The target is an NAD(P)H-binding protein from an Actinomycetes bacterium. The site is made mostly of loops, flanked by helices, and mixes nonpolar side chains with glycine-rich backbone and a few acidic residues.

Target sequence: MSDSFNEGVRMSRIVVFGGSGYAGQHIVAEAVKRGHEVTSVTRSEPATPVVGAQHVTGSIYDAELLAQLSLDADVFLSSVPSHSGGQQLPSALPHLVEICIKHGIRFGVIGGAGSLLVEEGGLELRVAFADVLPAESMPEINTHAELLQDLRDTPSEFDWFFLSPALAFGAHVPGEHLHVYRIGGDVMLKDAEGNSAISGTDFADAVLDELEHHTHRRARFSVAY

The binder is a nanobody, which starts as: QLQLVESGGGLVQAGGSLRLSCTASGSTFAMGWFRQGPGKEREFVASILTVGGLTYYADSVKGRFTISRDNAKNTLYLQMNSLKSEDTAVYYCAASLYMGGYGEYDHWGKGTRVTVSS

Folding the sequences together gives this model.
């Protein structure tokens, strides 16, 4: 009989860009709860900072800030929109690659669901549903999909992951912390009813489980119920 | 700019029914109803996604309220049955244009008042 109940989870130093957004706030809260050192980076001071996290006002586009944060970080996690303040997230990637390789930092992206395939061998969600998605949202969706390809083209030393949420994810999909989820690849996960959903709290579990277990390297994966 | 216009509020007796409508001026990823009772924080009531038609309800309204959408008219409905005095509130239509981790409700109507009397 195995006596394998002797496992500790290593404390990590996690920087979350966009830590006051929907996904970011749940991720920051879960990371603190698990005993990690967490720095939440936001462009403006949050009205309600997460207790137990450090807060820094700044931007993922600020090279001097990235250099400062990289001295004491194990993980940089992006939970920012792909467009902000006239800048696009792919424009930050060359510098992120350089600094993360230099300091041995893992880079994670909370990407959109738009680049998931609706079915094996099929179209991406953003293509299949382009006629019903708001035109205003398409630059954001398309830029996150382009970032995924940009990540795939980075040097092999760059340790990245891209985590796509379910189709039904965000403040408009309130949910409970069920402590369950499934892991998929490029094809959108669907339950028995054909739905694709996950709560913010279960999504944060999936992020922290990945940060602790390191099961995906240079890969996109997805989570849903 | 997306505009949301609610209608259908009014005075109704406890146990009665009321149907709210909200017309959007364009496409959305998600629409929902929120409400704010006297002296209370605004709270979630129900939502529906444009893709797949998936619906969500607050526990306090499950089984009594039904959200639906007419995609051809860009119109959101809330059928409210078995109304209680606790349902008295200003009801707001809300919409999100974005999916993903920042898919917040960032477009709001001006609200329609529902008063449930004994």
């Amino acid at each position: 009989m195995s006596d394998s109940f002797n496992e500790g989870v290593r404390m990590s130093r996690i920087v979350v860009f966009g830590g006051s957004g929907y996904a970011g706030q749940h991720i920051v809260a879960e990371a603190v709860k698990r005993g990690h050192e967490v720095t939440s980076v936001t462009r403006s001071e949050p009205a309600t900072p997460v207790v137990g996290a450090q807060h820094v006002t700044g931007s993922i586009y600020d090279a001097e800030l990235l250099a400062q944060l990289s001295l004491d970080a194990d993980v940089f996690l992006s939970s920012v929109p792909s467009h902000s303040g006239g800048q696009q997230l792919p424009s930050a990637l060359p510098h992120l690659v350089e600094i993360c390789i230099k300091h041995g930092i893992r880079f994670g992206v909370i990407g959109g669901a738009g680049s998931l395939l609706v079915e094996e061998g099929g179209l991406e969600l953003r293509v299949a549903f382009a006629d019903v998605l708001p035109a205003e949202s398409m630059p954001e969706i398309n830029t996150h999909a382009e970032l995924l390809q940009d990540l795939r083209d980075t040097p092999s030393e760059f340790d990245w992951f891209f985590l796509s949420p379910a189709l039904a994810f965000g403040a408009h999909v309130p949910g409970e912390h069920l402590h369950v989820y499934r892991i998929g690849g490029d094809v959108m996960l669907k339950d028995a009813e054909g739905n694709s959903a996950i709560s913010g709290t279960d999504f944060a579990d999936a992020v922290l489980d990945e940060l602790e277990h390191h099961t995906h390297r240079r890969a996109r994966f997805s989570v849903a119920y | 700019q997306l505009q949301l216009v609610e209608s259908g509020g009014g005075l109704v007796q406890a146990g009665g029914s009321l149907r709210l409508s909200c017309t959007a001026s364009g496409s959305t990823f998600a629409m929902g109803w929120f409400r704010q009772g006297p002296g209370k924080e605004r709270e979630f009531v129900a939502s529906i996604l444009t893709v797949g038609g998936l619906t969500y309800y607050a526990d306090s309204v499950k089984g009594r309220f039904t959200i639906s959408r007419d995609n051809a008219k860009n119109t959101l409905y809330l059928q409210m049955n078995s109304l209680k005095s606790e349902d008295t509130a200003v009801y707001y239509c809300a919409a999100s244009l974005y999916m993903g981790g920042y898919g917040e409700y960032d477009h709001w109507g001006k609200g329609t008042r529902v008063t449930v009397s004994s």

All structures and binding changes here come from computational predictions of each variant's interface, and none is measured. Residues are numbered sequentially along each chain, without an antibody numbering scheme.

The target's His172 is surrounded by nanobody side chains. The nanobody's CDR3 loop, roughly positions 96 to 105, reaches from there to the target helix running from Glu136 to His144.

The first candidate changes Leu97 to Asp, Tyr98 to Leu and Met99 to Pro, and predicted affinity decreases. Leu97 rests against the target's Pro134 and Glu136, whereas Asp loses that packing and brings a negative charge near the glutamate. Leu98 gives up target Glu140 and Pro99 gives up target Leu125, so repulsion and lost packing may both contribute.

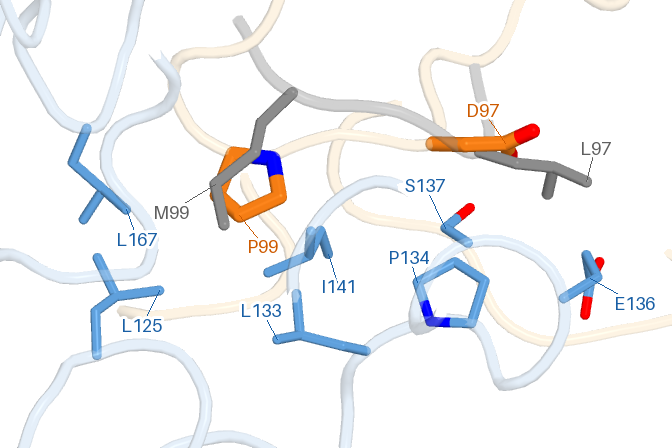
Met99 to Pro and Leu97 to Asp near target Leu125, Glu136 and Ile141, with old side chains gray, new ones orange and target residues blue. The close-ups each come from a single predicted structure, whose polar contacts are dashed; a bond that most other predictions lack is treated as absent in the text.

Leu49 to Ile, Tyr98 to Leu and Tyr105 to Phe leave predicted affinity about the same. Ile49 keeps target His172 but loses Ala168, Leu98 trades target Ser137 for Ile141, and Phe105 retains its packing without the hydrogen bond to the His172 backbone. That bond appears dispensable, but the starting sequence remains the working design.

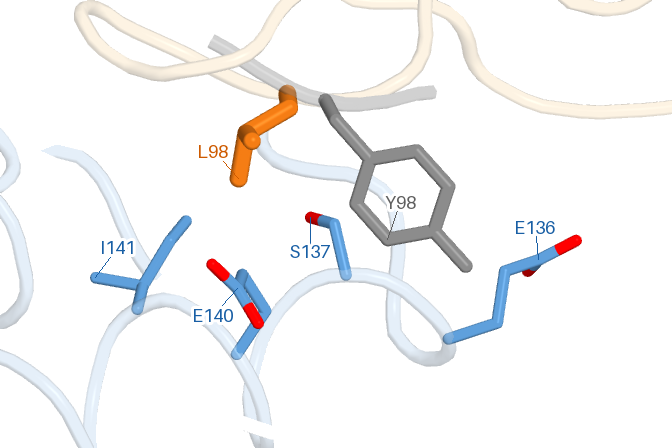
Tyr98 to Leu beside target Ser137, Glu140 and Ile141.

With Leu49 to Ile, Leu97 to Asp and Gly101 to Phe, the candidate underperforms in silico. The new ring reaches the target's Gly111, His144 and Phe169, where glycine offered little contact. However, Asp97 again sits near target Glu136, and this repulsion could mask any benefit.

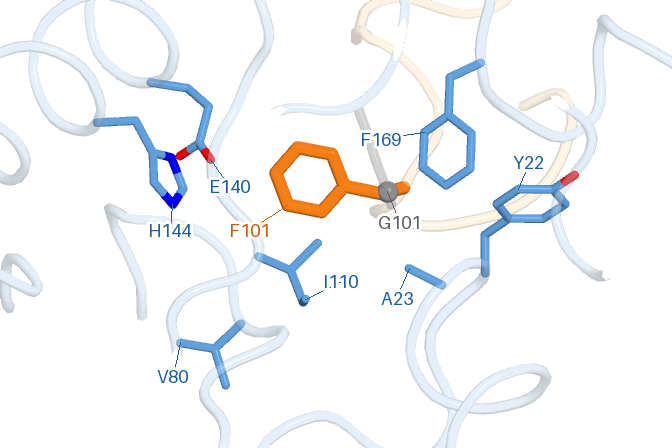
Gly101 to Phe among target Ile110, His144 and Phe169.

Combining Phe29 to Tyr, Leu97 to Asn and Tyr105 to Trp makes no appreciable difference to predicted affinity. Tyr29 hydrogen-bonds to the backbone of target Leu167, and the neutral Asn97 to target Glu136. These gains may be offset by lost packing on the target's Leu133 and Ala171 and the loss of Tyr105's hydrogen bond.

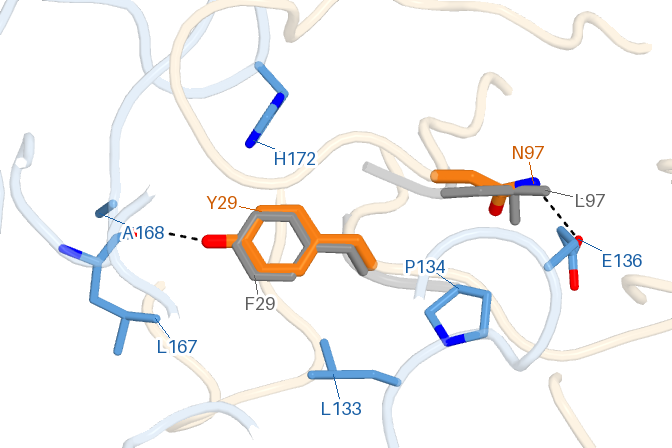
Phe29 to Tyr and Leu97 to Asn with target Leu133, Glu136 and Leu167.

Leu97 to Asn, Gly100 to Ser and Gly101 to Tyr are together predicted to destabilize the complex. Asn97 again bonds to target Glu136, Ser100 bonds to the backbone of target Phe169, and Tyr101 meets the target's Gly111, Gly112 and Glu140. These contacts look favorable and do not explain the decline.

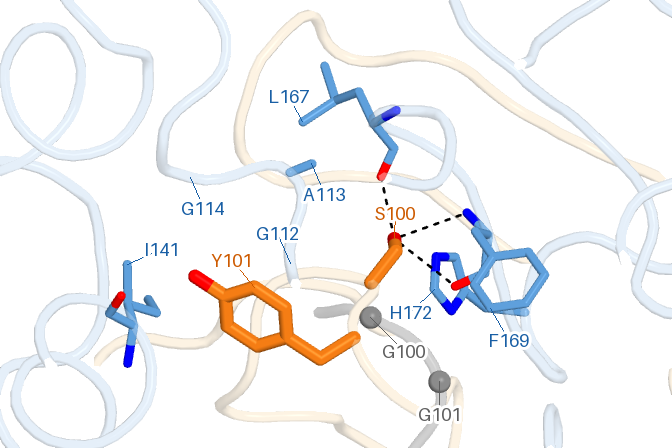
Gly101 to Tyr and Gly100 to Ser near target Gly112 and Phe169.

Predicted affinity decreases sharply with Thr50 to Gly, Leu97 to Asp and Tyr102 to Ser. No reliable binding arrangement emerges, so only the old contacts can guide us. Tyr102 lies against the target's Val80, Pro81, Glu140 and His144, and removing its ring plausibly compounds the trouble with an acid at 97.

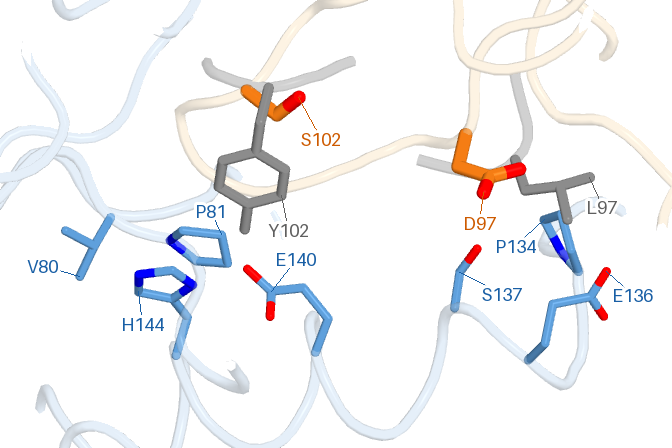
Tyr102 to Ser and Leu97 to Asp with target Pro81, Glu136 and His144.

A candidate carrying Val51 to Ile and Tyr102 to Phe outperforms the working design in silico. The larger Ile51 adds target Leu133 to its contacts with Phe129 and Leu167, a sensible fit for this hydrophobic patch. Phe102 still packs against the target's Val80, Pro81 and His144, though it loses Glu140 and the hydrogen bond to His144. Either mutation could be responsible, and both are carried forward.

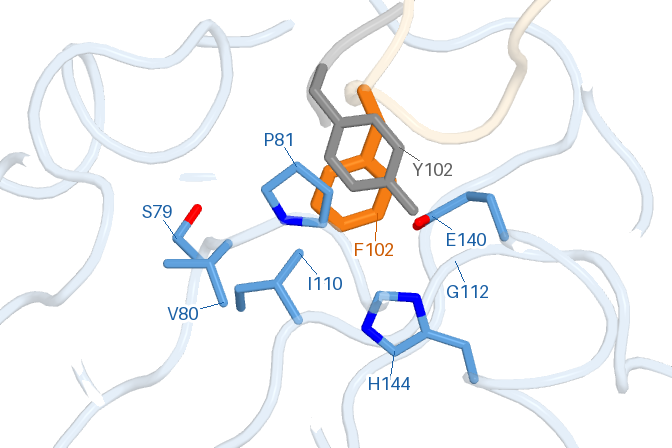
Tyr102 to Phe beside target Val80, Pro81 and His144.

Next come Ser96 to Gln, Gly100 to Met and Gly101 to Leu, and predicted affinity increases. Gln96 hydrogen-bonds to target His172, which serine only packed against. Where the glycines hardly reached the target, Met100 now covers its Ile110, Gly111, Gly112 and His144, and Leu101 its Ser79, Val80 and Ile110. The new contacts apparently outweigh small losses, including Leu97's backbone bond to target Ser137. All three mutations join the working design.

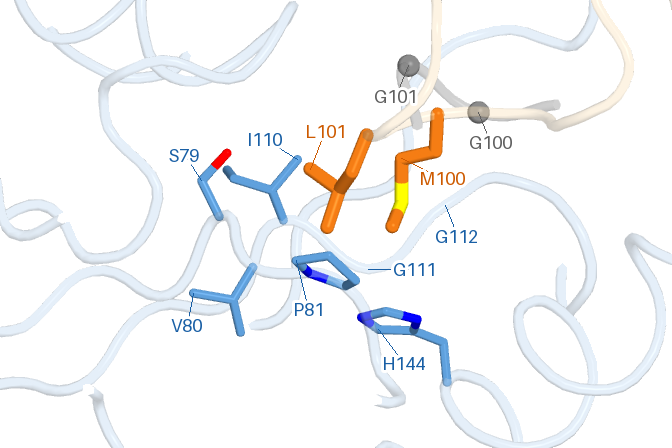
Gly101 to Leu and Gly100 to Met among target Val80, Ile110, Gly112 and His144.

Changing Leu49 to Asn and Leu54 to Ile is predicted to stabilize the complex. Asn49 lets go of target Leu167 but keeps Ala168 and hydrogen-bonds to His172, while Ile54 stays on target Asn195. Gln96 also gains a bond to the backbone of target Phe169. A better polar network is the likely reason, although the mutations are not tested separately. Both are kept.

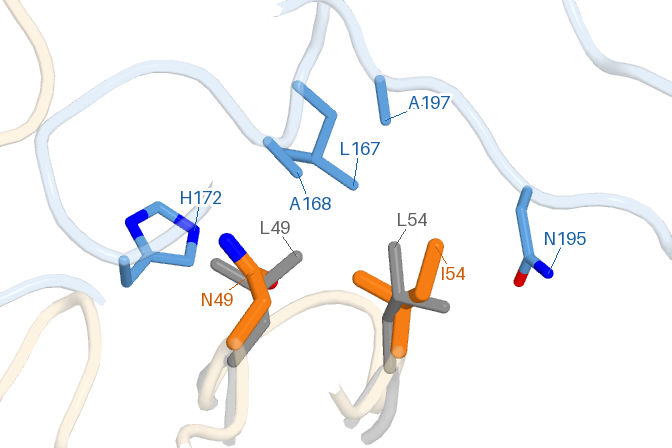
Leu49 to Asn and Leu54 to Ile near target Ala168, His172 and Asn195.

Predicted affinity holds roughly steady with Gly52 to Leu, Met99 to Tyr and Phe102 to Leu. Leu52 gains packing on the target's Leu167 and Ser196. Tyr99 leaves the target's Leu125 and Ile141 for Pro165 and Phe169, and bonds to the Ala166 backbone, while Leu102 loses hold of target Pro81. Gains and losses seem to cancel, and the working design stands.

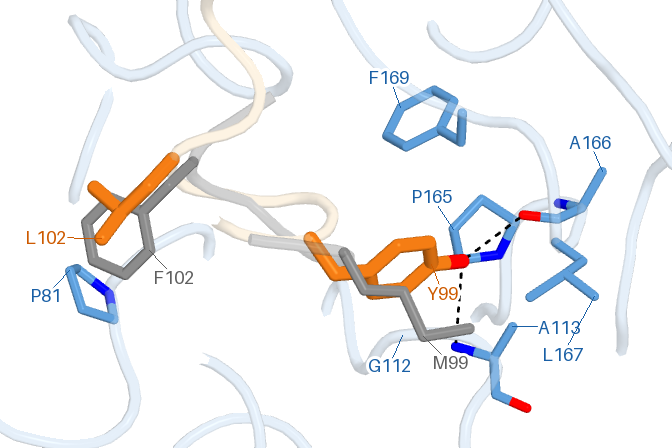
Met99 to Tyr and Phe102 to Leu with target Pro81, Ala166 and Phe169.

The candidate with Ala30 to Val and Gln96 to Thr underperforms badly in silico. Threonine is probably too short to replace glutamine's bonds to the target's His172 and Phe169 backbone, and it makes no lasting contact. Val30 still touches His172, but the nanobody's Phe29 and Ser47 stop packing there, so crowding by valine may also matter.

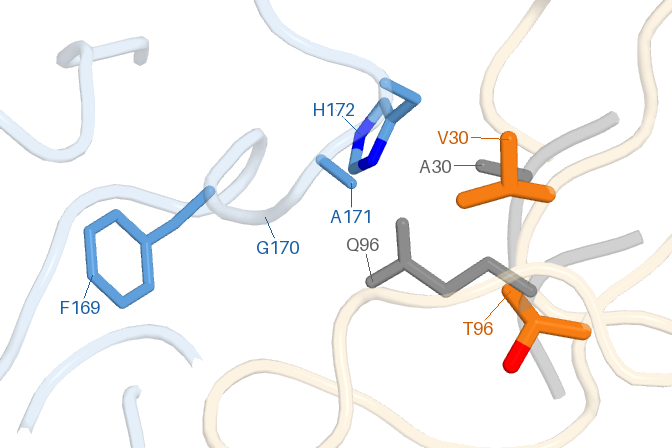
Gln96 to Thr and Ala30 to Val around target Phe169 and His172.

Phe29 to Asp with Ile54 to Tyr brings a large decrease in predicted affinity. The Phe29 ring spans the target's Leu133, Leu167 and His172, a largely nonpolar surface that a short, charged aspartate scarcely reaches. Tyr54 adds a bond to the backbone of target Gly194, but the nanobody shifts and its Ser47 loses the bond to the His172 backbone.

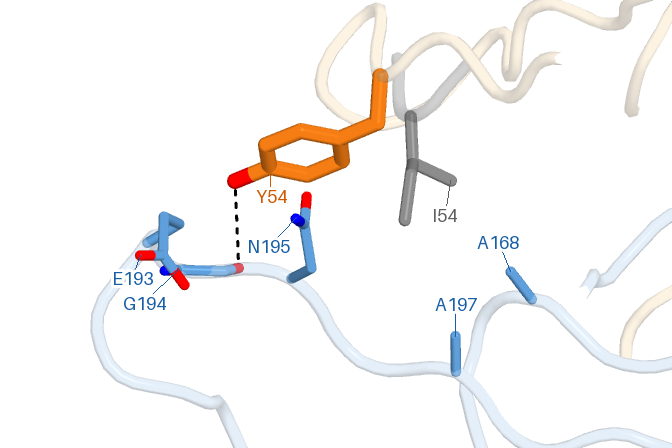
Ile54 to Tyr beside target Gly194 and Asn195.

Mutating Ser27 to Trp and Gly103 to Phe is predicted to destabilize the complex severely. Trp27 contacts target Val132 instead of Pro134. Phe103 keeps its backbone bond to target Ala171 and adds packing on Tyr22, Phe169 and Gly170. Yet the nanobody moves, perhaps to accommodate the rings, pulling its Phe29 off target Leu167 and its Ile51 off target Leu133.

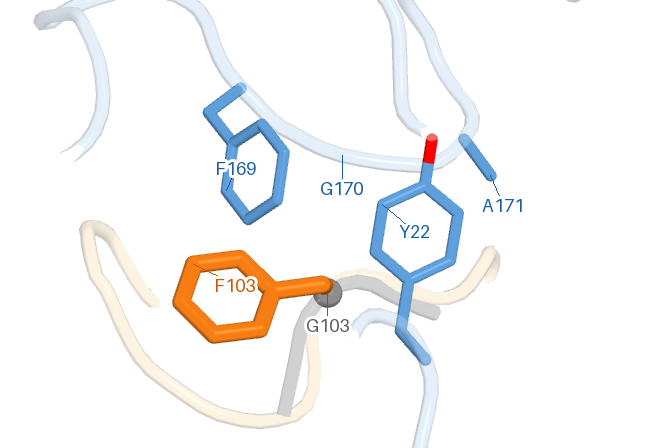
Gly103 to Phe near target Tyr22, Phe169 and Ala171.

After Thr28 to Trp, Tyr56 to Met and Met99 to Trp, predicted affinity decreases steeply. Position 28 stays peripheral, and Met56 loses target Pro174. Trp99 keeps methionine's partners and adds the target's Gly114, Leu133 and Leu167. Meanwhile Phe29 leaves target His172 and Gln96 loses its bond to target Phe169, suggesting that the added bulk disturbs the surrounding fit.

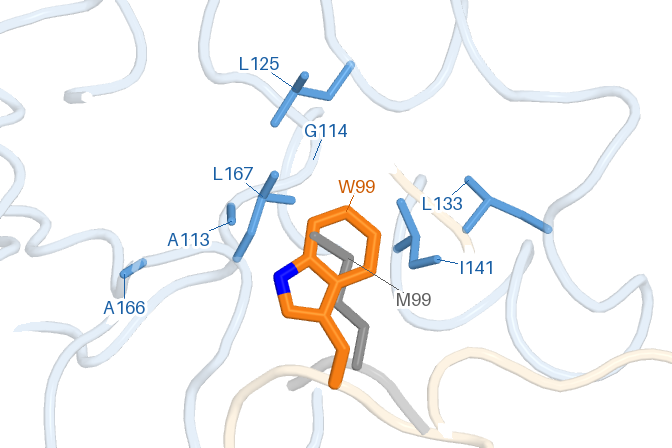
Met99 to Trp among target Ala113, Leu125, Leu133 and Ile141.

Pairing Ser27 to Tyr with Tyr98 to Thr gives a candidate that greatly underperforms in silico. It cannot be placed on the target with confidence, so the cause is uncertain. Tyrosine may be too large where Ser27 meets target Pro134, and threonine may fail to replace Tyr98's packing on the target's Glu136 and Ser137.

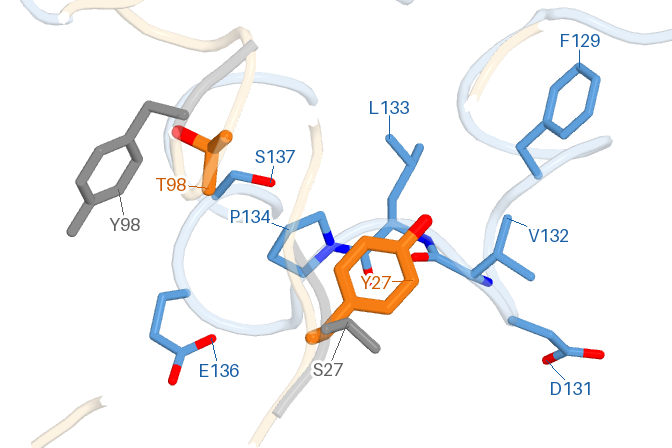
Ser27 to Tyr and Tyr98 to Thr, laid onto the working design's pose, near target Pro134, Glu136 and Ser137.

Asn49 to Asp and Tyr105 to Arg are predicted to destabilize the complex strongly. Asp49 loses the bond to target His172, perhaps because it is charged and lacks asparagine's hydrogen-bond donor. Arg105 abandons the tyrosine's place on the target's Ala171 and His172 and only grazes Pro81, His83 and Glu140.

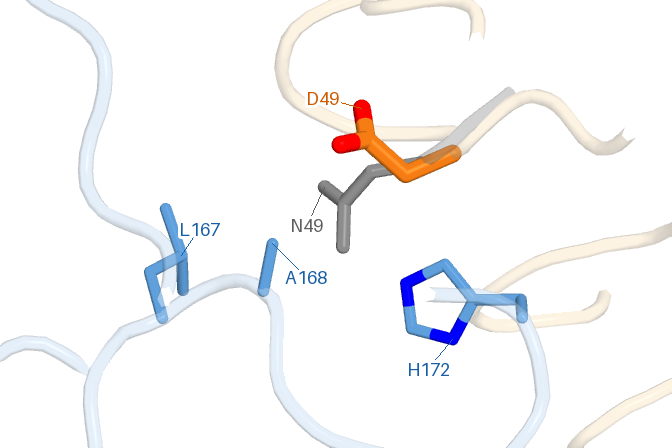
Asn49 to Asp beside target Leu167, Ala168 and His172.

The best design overall therefore carries Leu49 to Asn, Val51 to Ile, Leu54 to Ile, Ser96 to Gln, Gly100 to Met, Gly101 to Leu and Tyr102 to Phe. It far outperforms the start in silico, and its interface is predicted with confidence.

Final sequence: QLQLVESGGGLVQAGGSLRLSCTASGSTFAMGWFRQGPGKEREFVASINTIGGITYYADSVKGRFTISRDNAKNTLYLQMNSLKSEDTAVYYCAAQLYMMLFGEYDHWGKGTRVTVSS

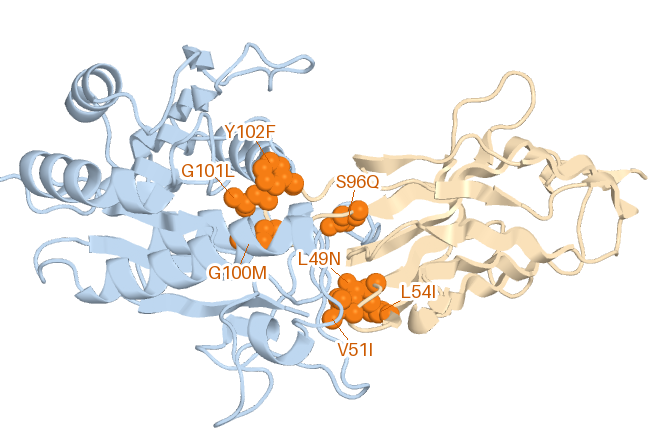
The final complex, with the target pale blue, the nanobody pale orange and side chains that differ from the start as orange spheres.

The predictions favor a binder that encloses the target's His172, with neutral amides at 49 and 96 bonding to its side chain, Ser47 bonding to its backbone, and aromatic rings at 29 and 105 alongside. They also favor nonpolar coverage: Ile51 on the target's Phe129, Leu133 and Leu167, Met99 on its Leu125 and Ile141, Met100 and Leu101 around its Ile110 to Gly112 stretch, and Phe102 on its Pro81.

Since the mutations come in groups, the warnings are inferences. The predictions argue against acids at binder positions 29, 49 and especially 97, which faces target Glu136. They also discourage shortening Gln96, putting Ser at 102 or Arg at 105, and placing large rings at 27 or 103. Added bulk seems to pay only when it leaves the contacts around the target's His172 and Leu167 intact.